# Tuning a helical minibinder against a chestnut C2 domain protein

The starting design was a 75-residue minibinder of four helices, modelled against a C2 domain-containing protein from Castanea mollissima. The target sequence may represent just one domain of that protein. All structures and binding outcomes here were estimated by computation, and none was measured.

Target sequence: MACDYKTLEVEIESAKGLPYVNHFKRMKSYAVVYIWDIKNNLRSNRETSSVYKVDGSNPTWNYKVKYHIDFVSAKQNHYALVVKLKSCRKTHGLPDKSIGEVRVLISELLEGSDNAAEDTIRVTKNVQTSPEKFEGELAFSYNFGKPIADPLTEVNIAKKKIYKDVAWKMGKVMTAIVL

Starting binder: MTPEEAQELAERIVRYAVINEPGEIVLERLAEDDDLLERVVRRAAERARRTVKDPRRRERALVREIFAVYAEETQ

The predicted pose of the binder on its target:
Amino acid sequence: MACDYKTLEVEIESAKGLPYVNHFKRMKSYAVVYIWDIKNNLRSNRETSSVYKVDGSNPTWNYKVKYHIDFVSAKQNHYALVVKLKSCRKTHGLPDKSIGEVRVLISELLEGSDNAAEDTIRVTKNVQTSPEKFEGELAFSYNFGKPIADPLTEVNIAKKKIYKDVAWKMGKVMTAIVL
Amino acid sequence: MTPEEAQELAERIVRYAVINEPGEIVLERLAEDDDLLERVVRRAAERARRTVKDPRRRERALVREIFAVYAEETQ
């Protein structure tokens, strides 16, 4: 059943017109990227870009991430790509502050990929800065790869023992049940 | 099913769960709590058996039900 999964490669390229969120008028920003399982309210590990070193509303990150997506569930609108934009305030001794975010259904990205002449698709999305307010735009690109043949080749070696332990315990439970 | 067949199924399920994007966090939590693991697997198997009649399709449904039941147990 390996054919239910595809790779999704995303590059968080840049933003423009972002609002300043600090009382001081400086903003060095970064992007935090993850997949949100909307159905179960679970999220993937966060992937965090480097901080763009120039103050301003128009940062560039060119930050690449790779995900593995169950495209059957994605077509049922179970997953979203979430990009949170944050102001780094470490030089002021403050916690980082949210600028805004973009949420896009993975099903929407799949539809765009199916209709496109090129493998890599570039999009621009308005950045949500409050429940009903958008300010600024995020530019990113994405592509879907081929179905994944062997998911364990993507597993971190340090964590492989944990997964084998879970499988052994799960197999014991399954021996005792009717499936 | 034999213990060998159950073990092979469990290994396939873990493979699918590892590549599901929240799956790493779920599996790590299950590794730490045997009672949670048993409850999640039993409930997920029951739901997959009830909702999907084709045994081949039931295996994929089981992976999805594990995540759904995990969320219910931990929220």

Binder helices 1 and 3 lay against the target's C-terminal helix, meeting a largely nonpolar surface formed by Tyr163, Ala167, Met170, Val173 and Met174. Binder helix 2 and the loop before it reached the target's strands around Ile35, Leu42, Tyr67 and Tyr79, while helix 4 touched target Asn40 and Leu42. Each step mutated the best design so far, called the parent, and was compared with it.

## Step 1: Ala10Leu

Binder Ala10, in helix 1, rested against target Ala167 and Met170. Replacing it with leucine was computed to be strongly unfavorable, and the starting design remained the parent. No reliable bound arrangement emerged, so new contacts could not be assigned. Probably the helices approached closely enough here to admit a methyl group but not a leucine.

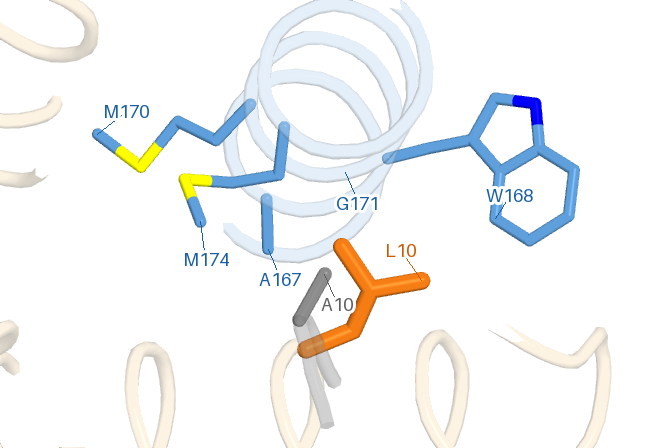
Ala10Leu near target Ala167, Met170, Gly171 and Met174, with the old side chain gray, the new one orange and target residues blue. In every panel, a dashed line is a polar contact in that particular model; the description keeps to bonds found in a majority of the models.

## Step 2: Val41Thr

In helix 3, binder Val41 touched target Met170, Val173 and Met174. The change to threonine was computed to be strongly favorable and was carried forward.

Threonine has nearly valine's shape, with a hydroxyl replacing a methyl, and it kept the same partners. Elsewhere, binder Gln7 moved its hydrogen bond from the backbone of target Ala167 to that of Trp168 and settled against Gly171, while binder Leu37 gained target Val166. A subtle reseating of the helices may explain the gain, although some other contacts were lost.

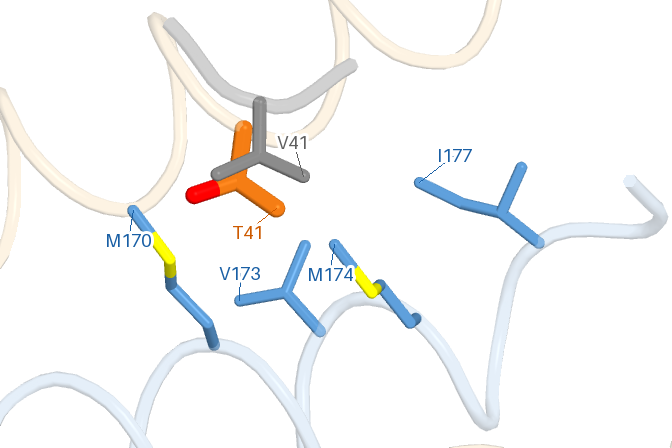
Val41Thr beside target Met170, Val173, Met174 and Ile177.

## Step 3: Val14Leu

Binder Val14, in helix 1, sat against target Tyr163, Val166 and Ala167. Lengthening it to leucine was computed to be highly unfavorable, so valine stayed. Leucine reached the same residues, but binder Gln7 lost its contacts with target Trp168 and Gly171. The extra carbon may have wedged the helices apart farther along their length.

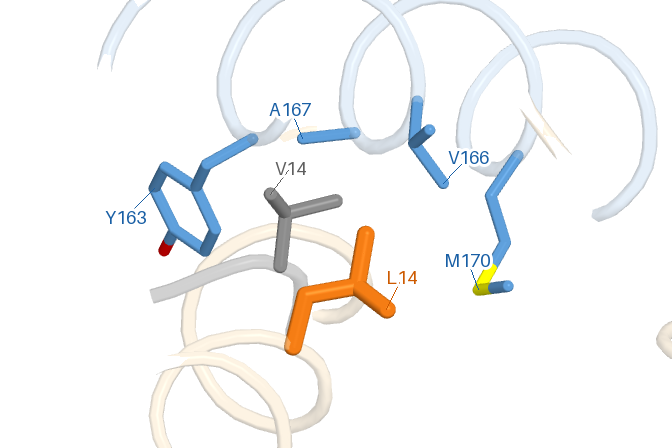
Val14Leu with target Tyr163, Val166, Ala167 and Met170.

## Step 4: Arg42His

Binder Arg42, in helix 3, leaned on target Ile177. Histidine in its place was computed to be roughly neutral, and the parent was retained. The ring also touched Ile177, suggesting that this contact needed neither arginine's length nor its charge.

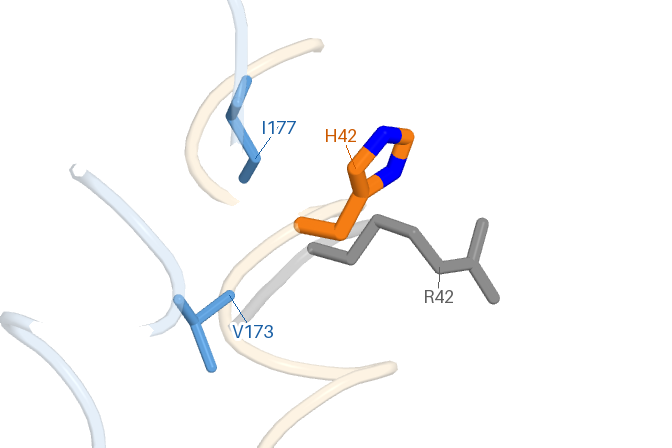
Arg42His next to target Val173 and Ile177.

## Step 5: Pro22Ile, Ile25Met and Gln75Asn

In binder helix 2, Pro22 touched target Leu42, and Ile25 touched target Ser44 and Asn45. The binder's terminal Gln75 hydrogen-bonded to the backbone of target Asn40 and Asn41. Mutating them to isoleucine, methionine and asparagine, respectively, was computed to be favorable, and all three entered the parent.

Ile22 spread across target Asp37, Leu42, Arg43 and Ser44, and Met25 added target Leu42, whereas Asn75 only grazed its former partners. Binder Glu28 also gained a hydrogen bond to target Asn45 and a salt bridge to Lys159. Fuller nonpolar coverage of the strand is a plausible cause, but no single mutation could be credited.

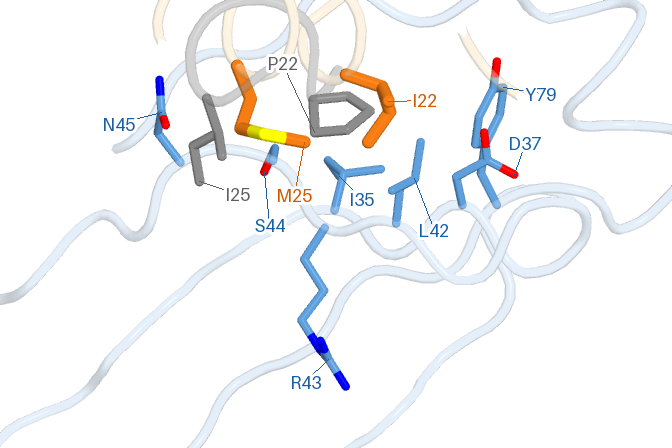
Pro22Ile and Ile25Met among target Asp37, Leu42, Arg43, Ser44 and Asn45.

## Step 6: Arg15Lys, Ile19Glu and Ile66Phe

In binder helix 1, Arg15 formed a salt bridge with target Asp150 and touched Leu152, while Ile19 lay against target Tyr5 and Pro151. Binder Ile66, in helix 4, scarcely reached target Met170. The combined mutation was computed to be strongly unfavorable and was discarded.

Phe66 made fuller contact with target Met170, but Lys15 had no consistent partner and Glu19 only skimmed the surface. Putting a carboxylate beside tyrosine and proline rings, near target Asp70, may have been costly, though the effects could not be separated.

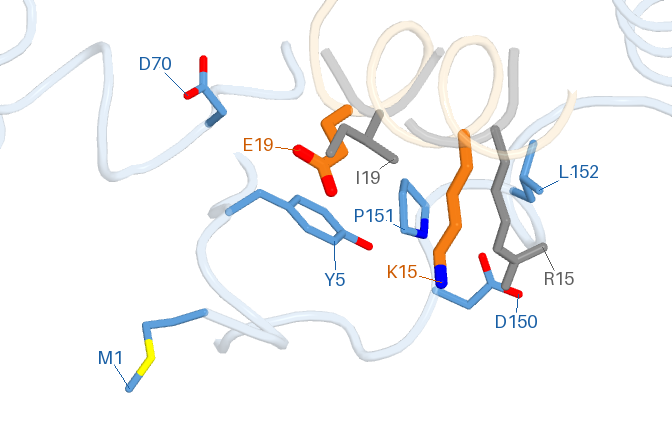
Ile19Glu and Arg15Lys with target Tyr5, Asp70, Asp150, Pro151 and Leu152.

## Step 7: Tyr70Arg

Binder Tyr70, in helix 4, lay on target Leu42. Arginine here was computed to be very unfavorable, and tyrosine was kept. Arg70 found no lasting contact, and binder Glu21 left target Tyr67 and came near the like-charged target Glu47. The aromatic ring probably offered leucine a nonpolar face that helped hold this region in place.

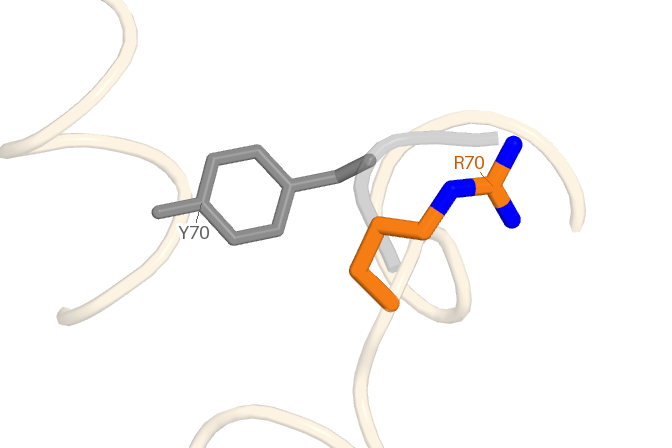
Tyr70Arg, with the old binder overlaid on the new pose and no target residue near enough to draw.

## Step 8: Glu24Lys

Binder Glu24, in helix 2, formed a salt bridge with target Lys159 and touched Tyr163. Reversing its charge was computed to be favorable, giving a new parent. Lys24 only brushed target His68 and Tyr163, and the salt bridge between binder Arg15 and target Asp150 also disappeared. The contacts did not explain the improvement.

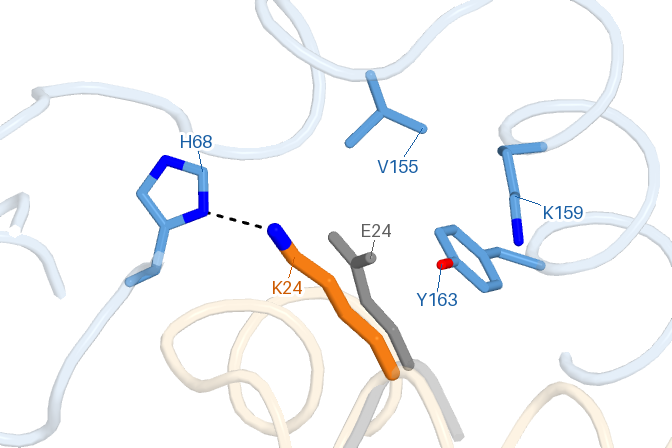
Glu24Lys near target His68, Val155, Lys159 and Tyr163.

## Step 9: Ala71His

Binder Ala71, in helix 4, nestled against target Asn40 and Leu42. Histidine was computed to be strongly unfavorable there and was not adopted. It kept target Leu42 but met Asn41 in place of Asn40. A bulky, polar ring probably fitted poorly so close to this target loop.

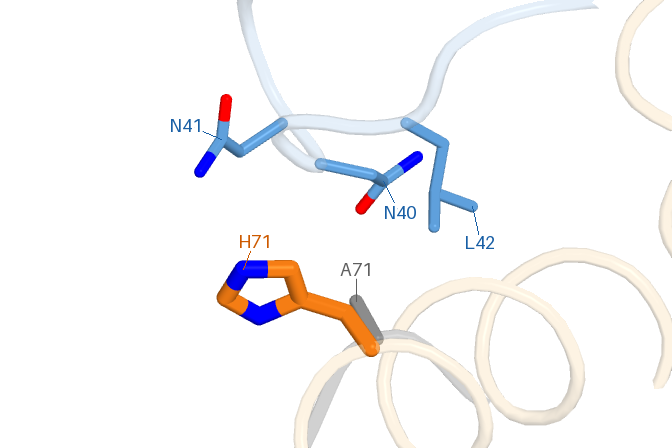
Ala71His beside target Asn40, Asn41 and Leu42.

## Step 10: Lys24Ala

Binder Lys24 made only glancing contact with target His68 and Tyr163. Trimming it to alanine was computed to be highly unfavorable, so lysine remained. Ala24 hardly reached target Tyr163, and polar contacts were actually gained elsewhere, leaving the loss unexplained. Since lysine outperformed both glutamate and alanine, its positive charge may have mattered beyond direct contact.

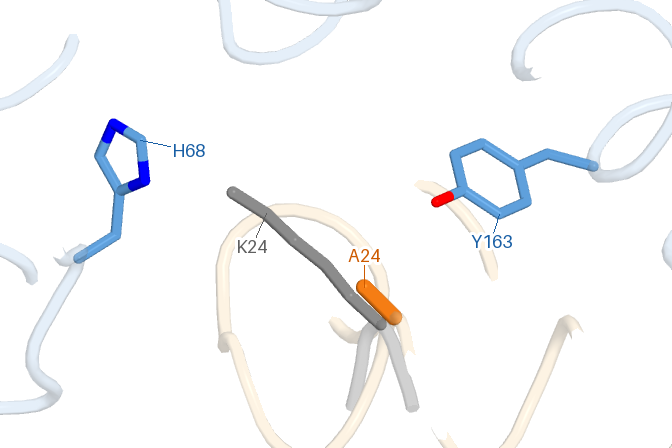
Lys24Ala with target His68 and Tyr163.

## Step 11: Asn20His

Binder Asn20, in the loop between helices 1 and 2, lightly touched target Tyr79. The mutation to histidine was computed to be unfavorable and was dropped. His20 lay against target Tyr5 and Tyr79 and hydrogen-bonded to the latter. These additions did not account for the result, a reminder that more contact need not improve a prediction.

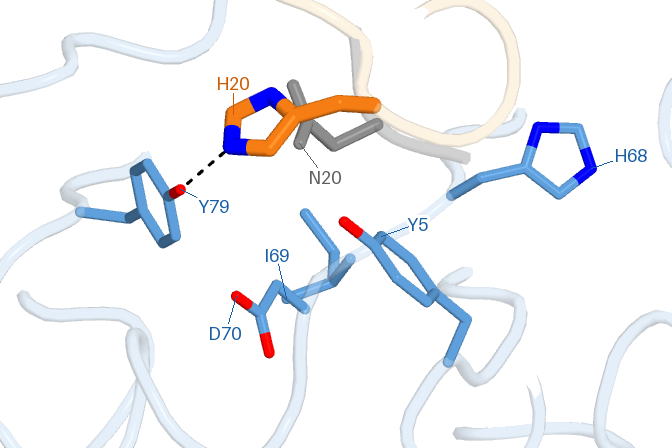
Asn20His among target Tyr5, His68, Asp70 and Tyr79.

## Step 12: Glu11Ala

Binder Glu11, in helix 1, just grazed target Ala167. Alanine was computed to make little difference, and the parent stood. Ala11 had the same marginal contact, as might be expected at the rim of an interface.

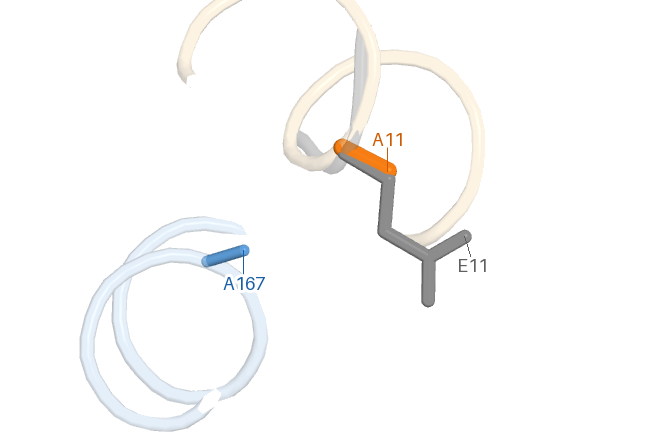
Glu11Ala near target Ala167.

## Step 13: Tyr16Trp, Arg29Tyr and Ala71Pro

Binder Tyr16, in helix 1, had no regular partner, and Arg29, in helix 2, hydrogen-bonded to target Asn45. Binder Ala71 touched target Asn40 and Leu42. Together, the mutations were computed to be strongly unfavorable, and none was kept.

The binder shifted on the target. Trp16 met target Asp37, Leu42 and Ser44, while Tyr29 and Pro71 held no stable contacts and binder Glu21 lost target Tyr67 and His68. The large indole may have displaced the binder, or proline may have distorted helix 4, but the cause was not isolated.

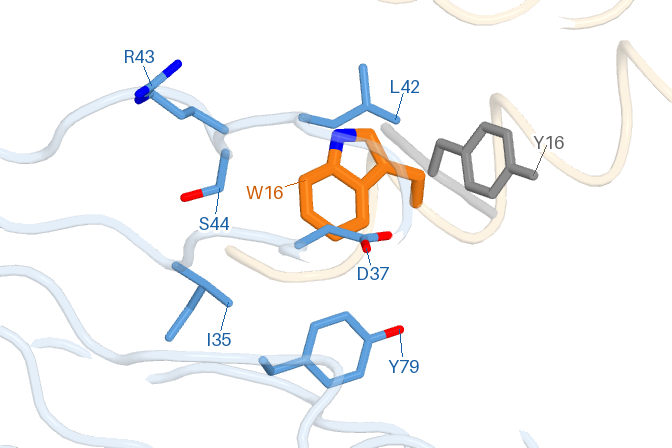
Tyr16Trp near target Asp37, Leu42 and Ser44, with the old binder overlaid on the new pose.

## Step 14: Met25Tyr

Binder Met25, in helix 2, stretched over target Leu42, Ser44 and Asn45. Tyrosine was computed to be unfavorable, leaving the parent unchanged. It retained target Ser44 and Asn45 but lost Leu42, perhaps because a rigid ring could not follow the surface as methionine did.

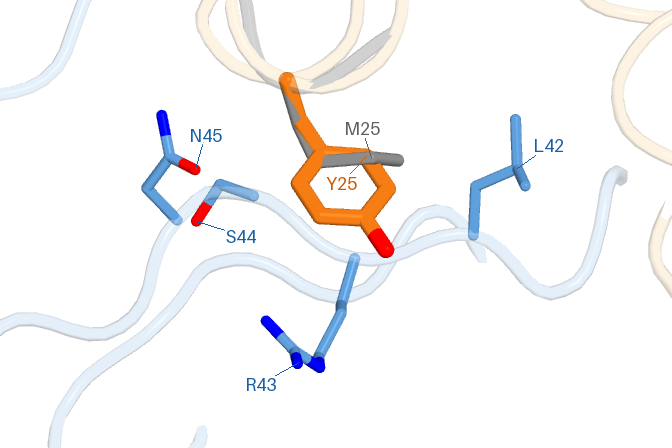
Met25Tyr beside target Leu42, Arg43, Ser44 and Asn45.

## Step 15: Met25Phe

The same binder methionine, touching target Leu42, Ser44 and Asn45, was next changed to phenylalanine. This was computed to be unfavorable and was set aside. Phe25 met target Arg43, Ser44 and Asn45, again without Leu42. The shared result pointed to ring shape, more than tyrosine's hydroxyl, as the likely problem.

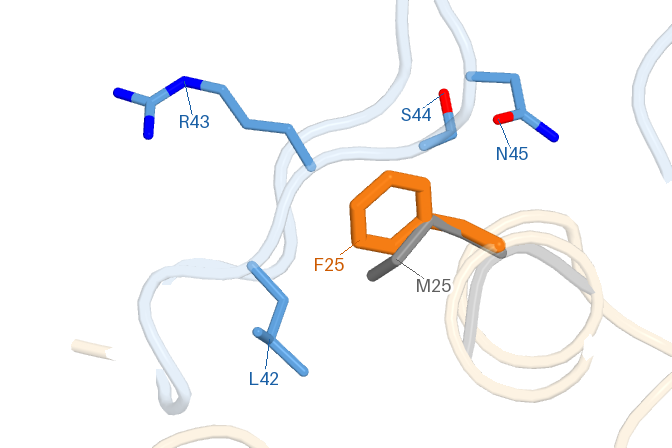
Met25Phe beside target Leu42, Arg43, Ser44 and Asn45.

## Step 16: Glu21Pro

Binder Glu21, at the start of helix 2, touched target Tyr67 and hydrogen-bonded to the backbone of His68. Proline was computed to be favorable and joined the parent.

Pro21 gave up the hydrogen bond but rested on target Ile35 and Tyr67, and binder Ile19 gained target His68. Proline is well tolerated in a helix's first turn, where no backbone NH is needed for helical bonding. Its ring probably suited this nonpolar patch and may have steadied the backbone.

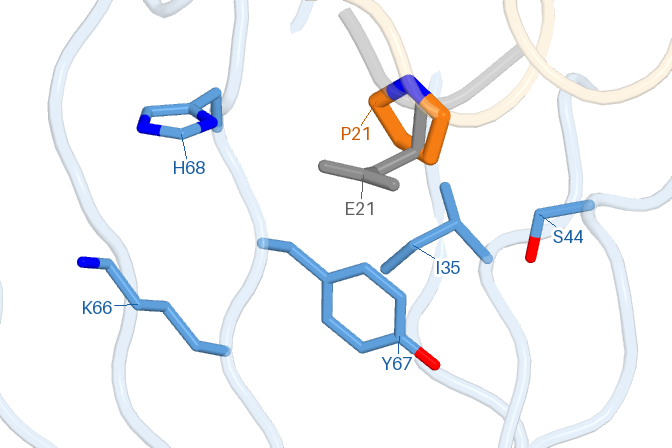
Glu21Pro with target Ile35, Tyr67 and His68.

## Step 17: Arg49Gly

Binder Arg49, in helix 3, had faint contact with target Ile177. Glycine was computed to be essentially neutral and was not carried forward. Gly49 made no persistent contact, suggesting that the arginine had contributed little to the interface.

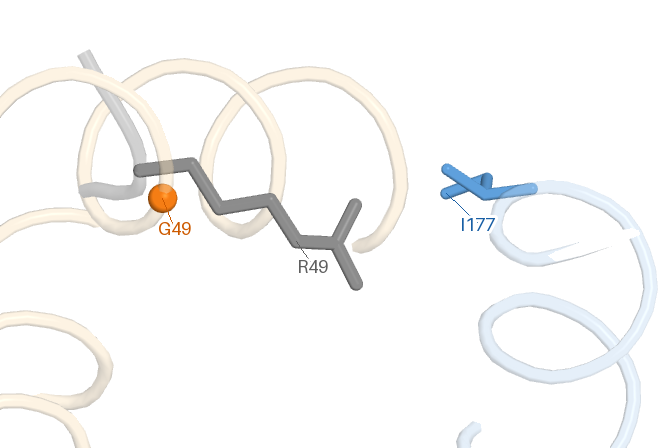
Arg49Gly near target Ile177.

## Step 18: Ala6Met, Ala10Val and Leu27Lys

In binder helix 1, Ala6 touched target Met174 and Thr175, and Ala10 touched target Ala167 and Met170. Binder Leu27, in helix 2, rested on target Tyr163. The set was computed to be strongly unfavorable and was rejected.

Met6 kept only target Met174, Val10 added target Gly171 and Met174, and Lys27 added target Val166. Meanwhile binder Gln7 lost target Trp168 and Gly171, and binder Leu9 lost target Met174. Crowding along helix 1 would agree with steps 1 and 3, although the new charge at binder position 27 could also have contributed.

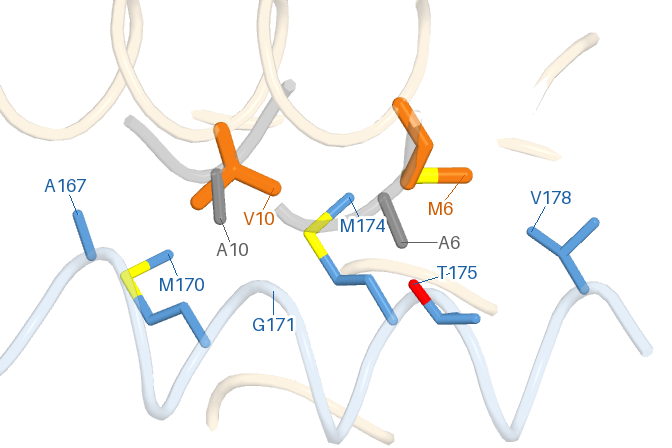
Ala10Val and Ala6Met along target Ala167, Met170, Gly171, Met174 and Thr175.

## The resulting design

The best design was the parent produced in step 16, carrying Glu21Pro, Pro22Ile, Glu24Lys, Ile25Met, Val41Thr and Gln75Asn. It was computed to be far more favorable than the start, and its interface was predicted with confidence.

Final binder: MTPEEAQELAERIVRYAVINPIGKMVLERLAEDDDLLERVTRRAAERARRTVKDPRRRERALVREIFAVYAEETN

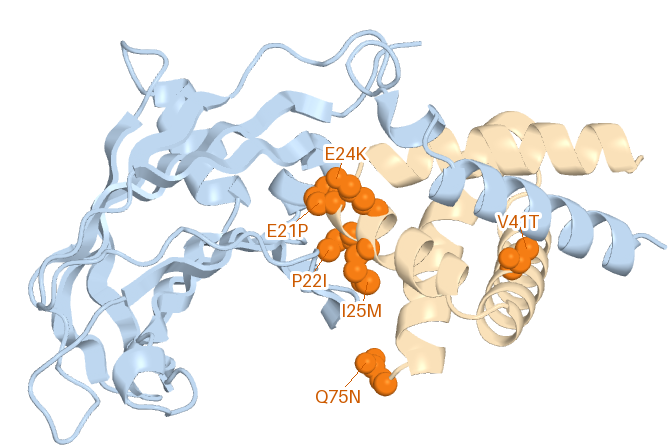
The whole final complex, with the target pale blue, the binder pale orange and side chains that differ from the start as orange spheres.

## What this target wants from a binder

Along the target's C-terminal helix, the predictions favored a close fit of compact side chains: alanine at binder position 10, valine at 14 and threonine at 41. Binder Ala6, Leu9 and Leu37 extended that surface, Gln7 hydrogen-bonded to the target backbone, and Asp34 paired with target Lys169.

On the target's strands, the predictions favored nonpolar coverage. Binder Pro21 met target Ile35 and Tyr67, and binder Ile19 met target Tyr5. Around target Leu42, the binder supplied branched Ile22, flexible Met25, aromatic Tyr70 and small Ala71, although positions 19 and 22 were varied only in combinations. Lysine was preferred at binder position 24 for reasons the contacts left open, while positions 11, 42 and 49 tolerated the substitutions tried.

The predictions argued against extra bulk at binder positions 10, 14 and 71, histidine at 20, aromatic rings at 25 and arginine at 70. Overall, they favored side chains that fitted the available space and left neighboring contacts seated, and they did not reward added contacts alone.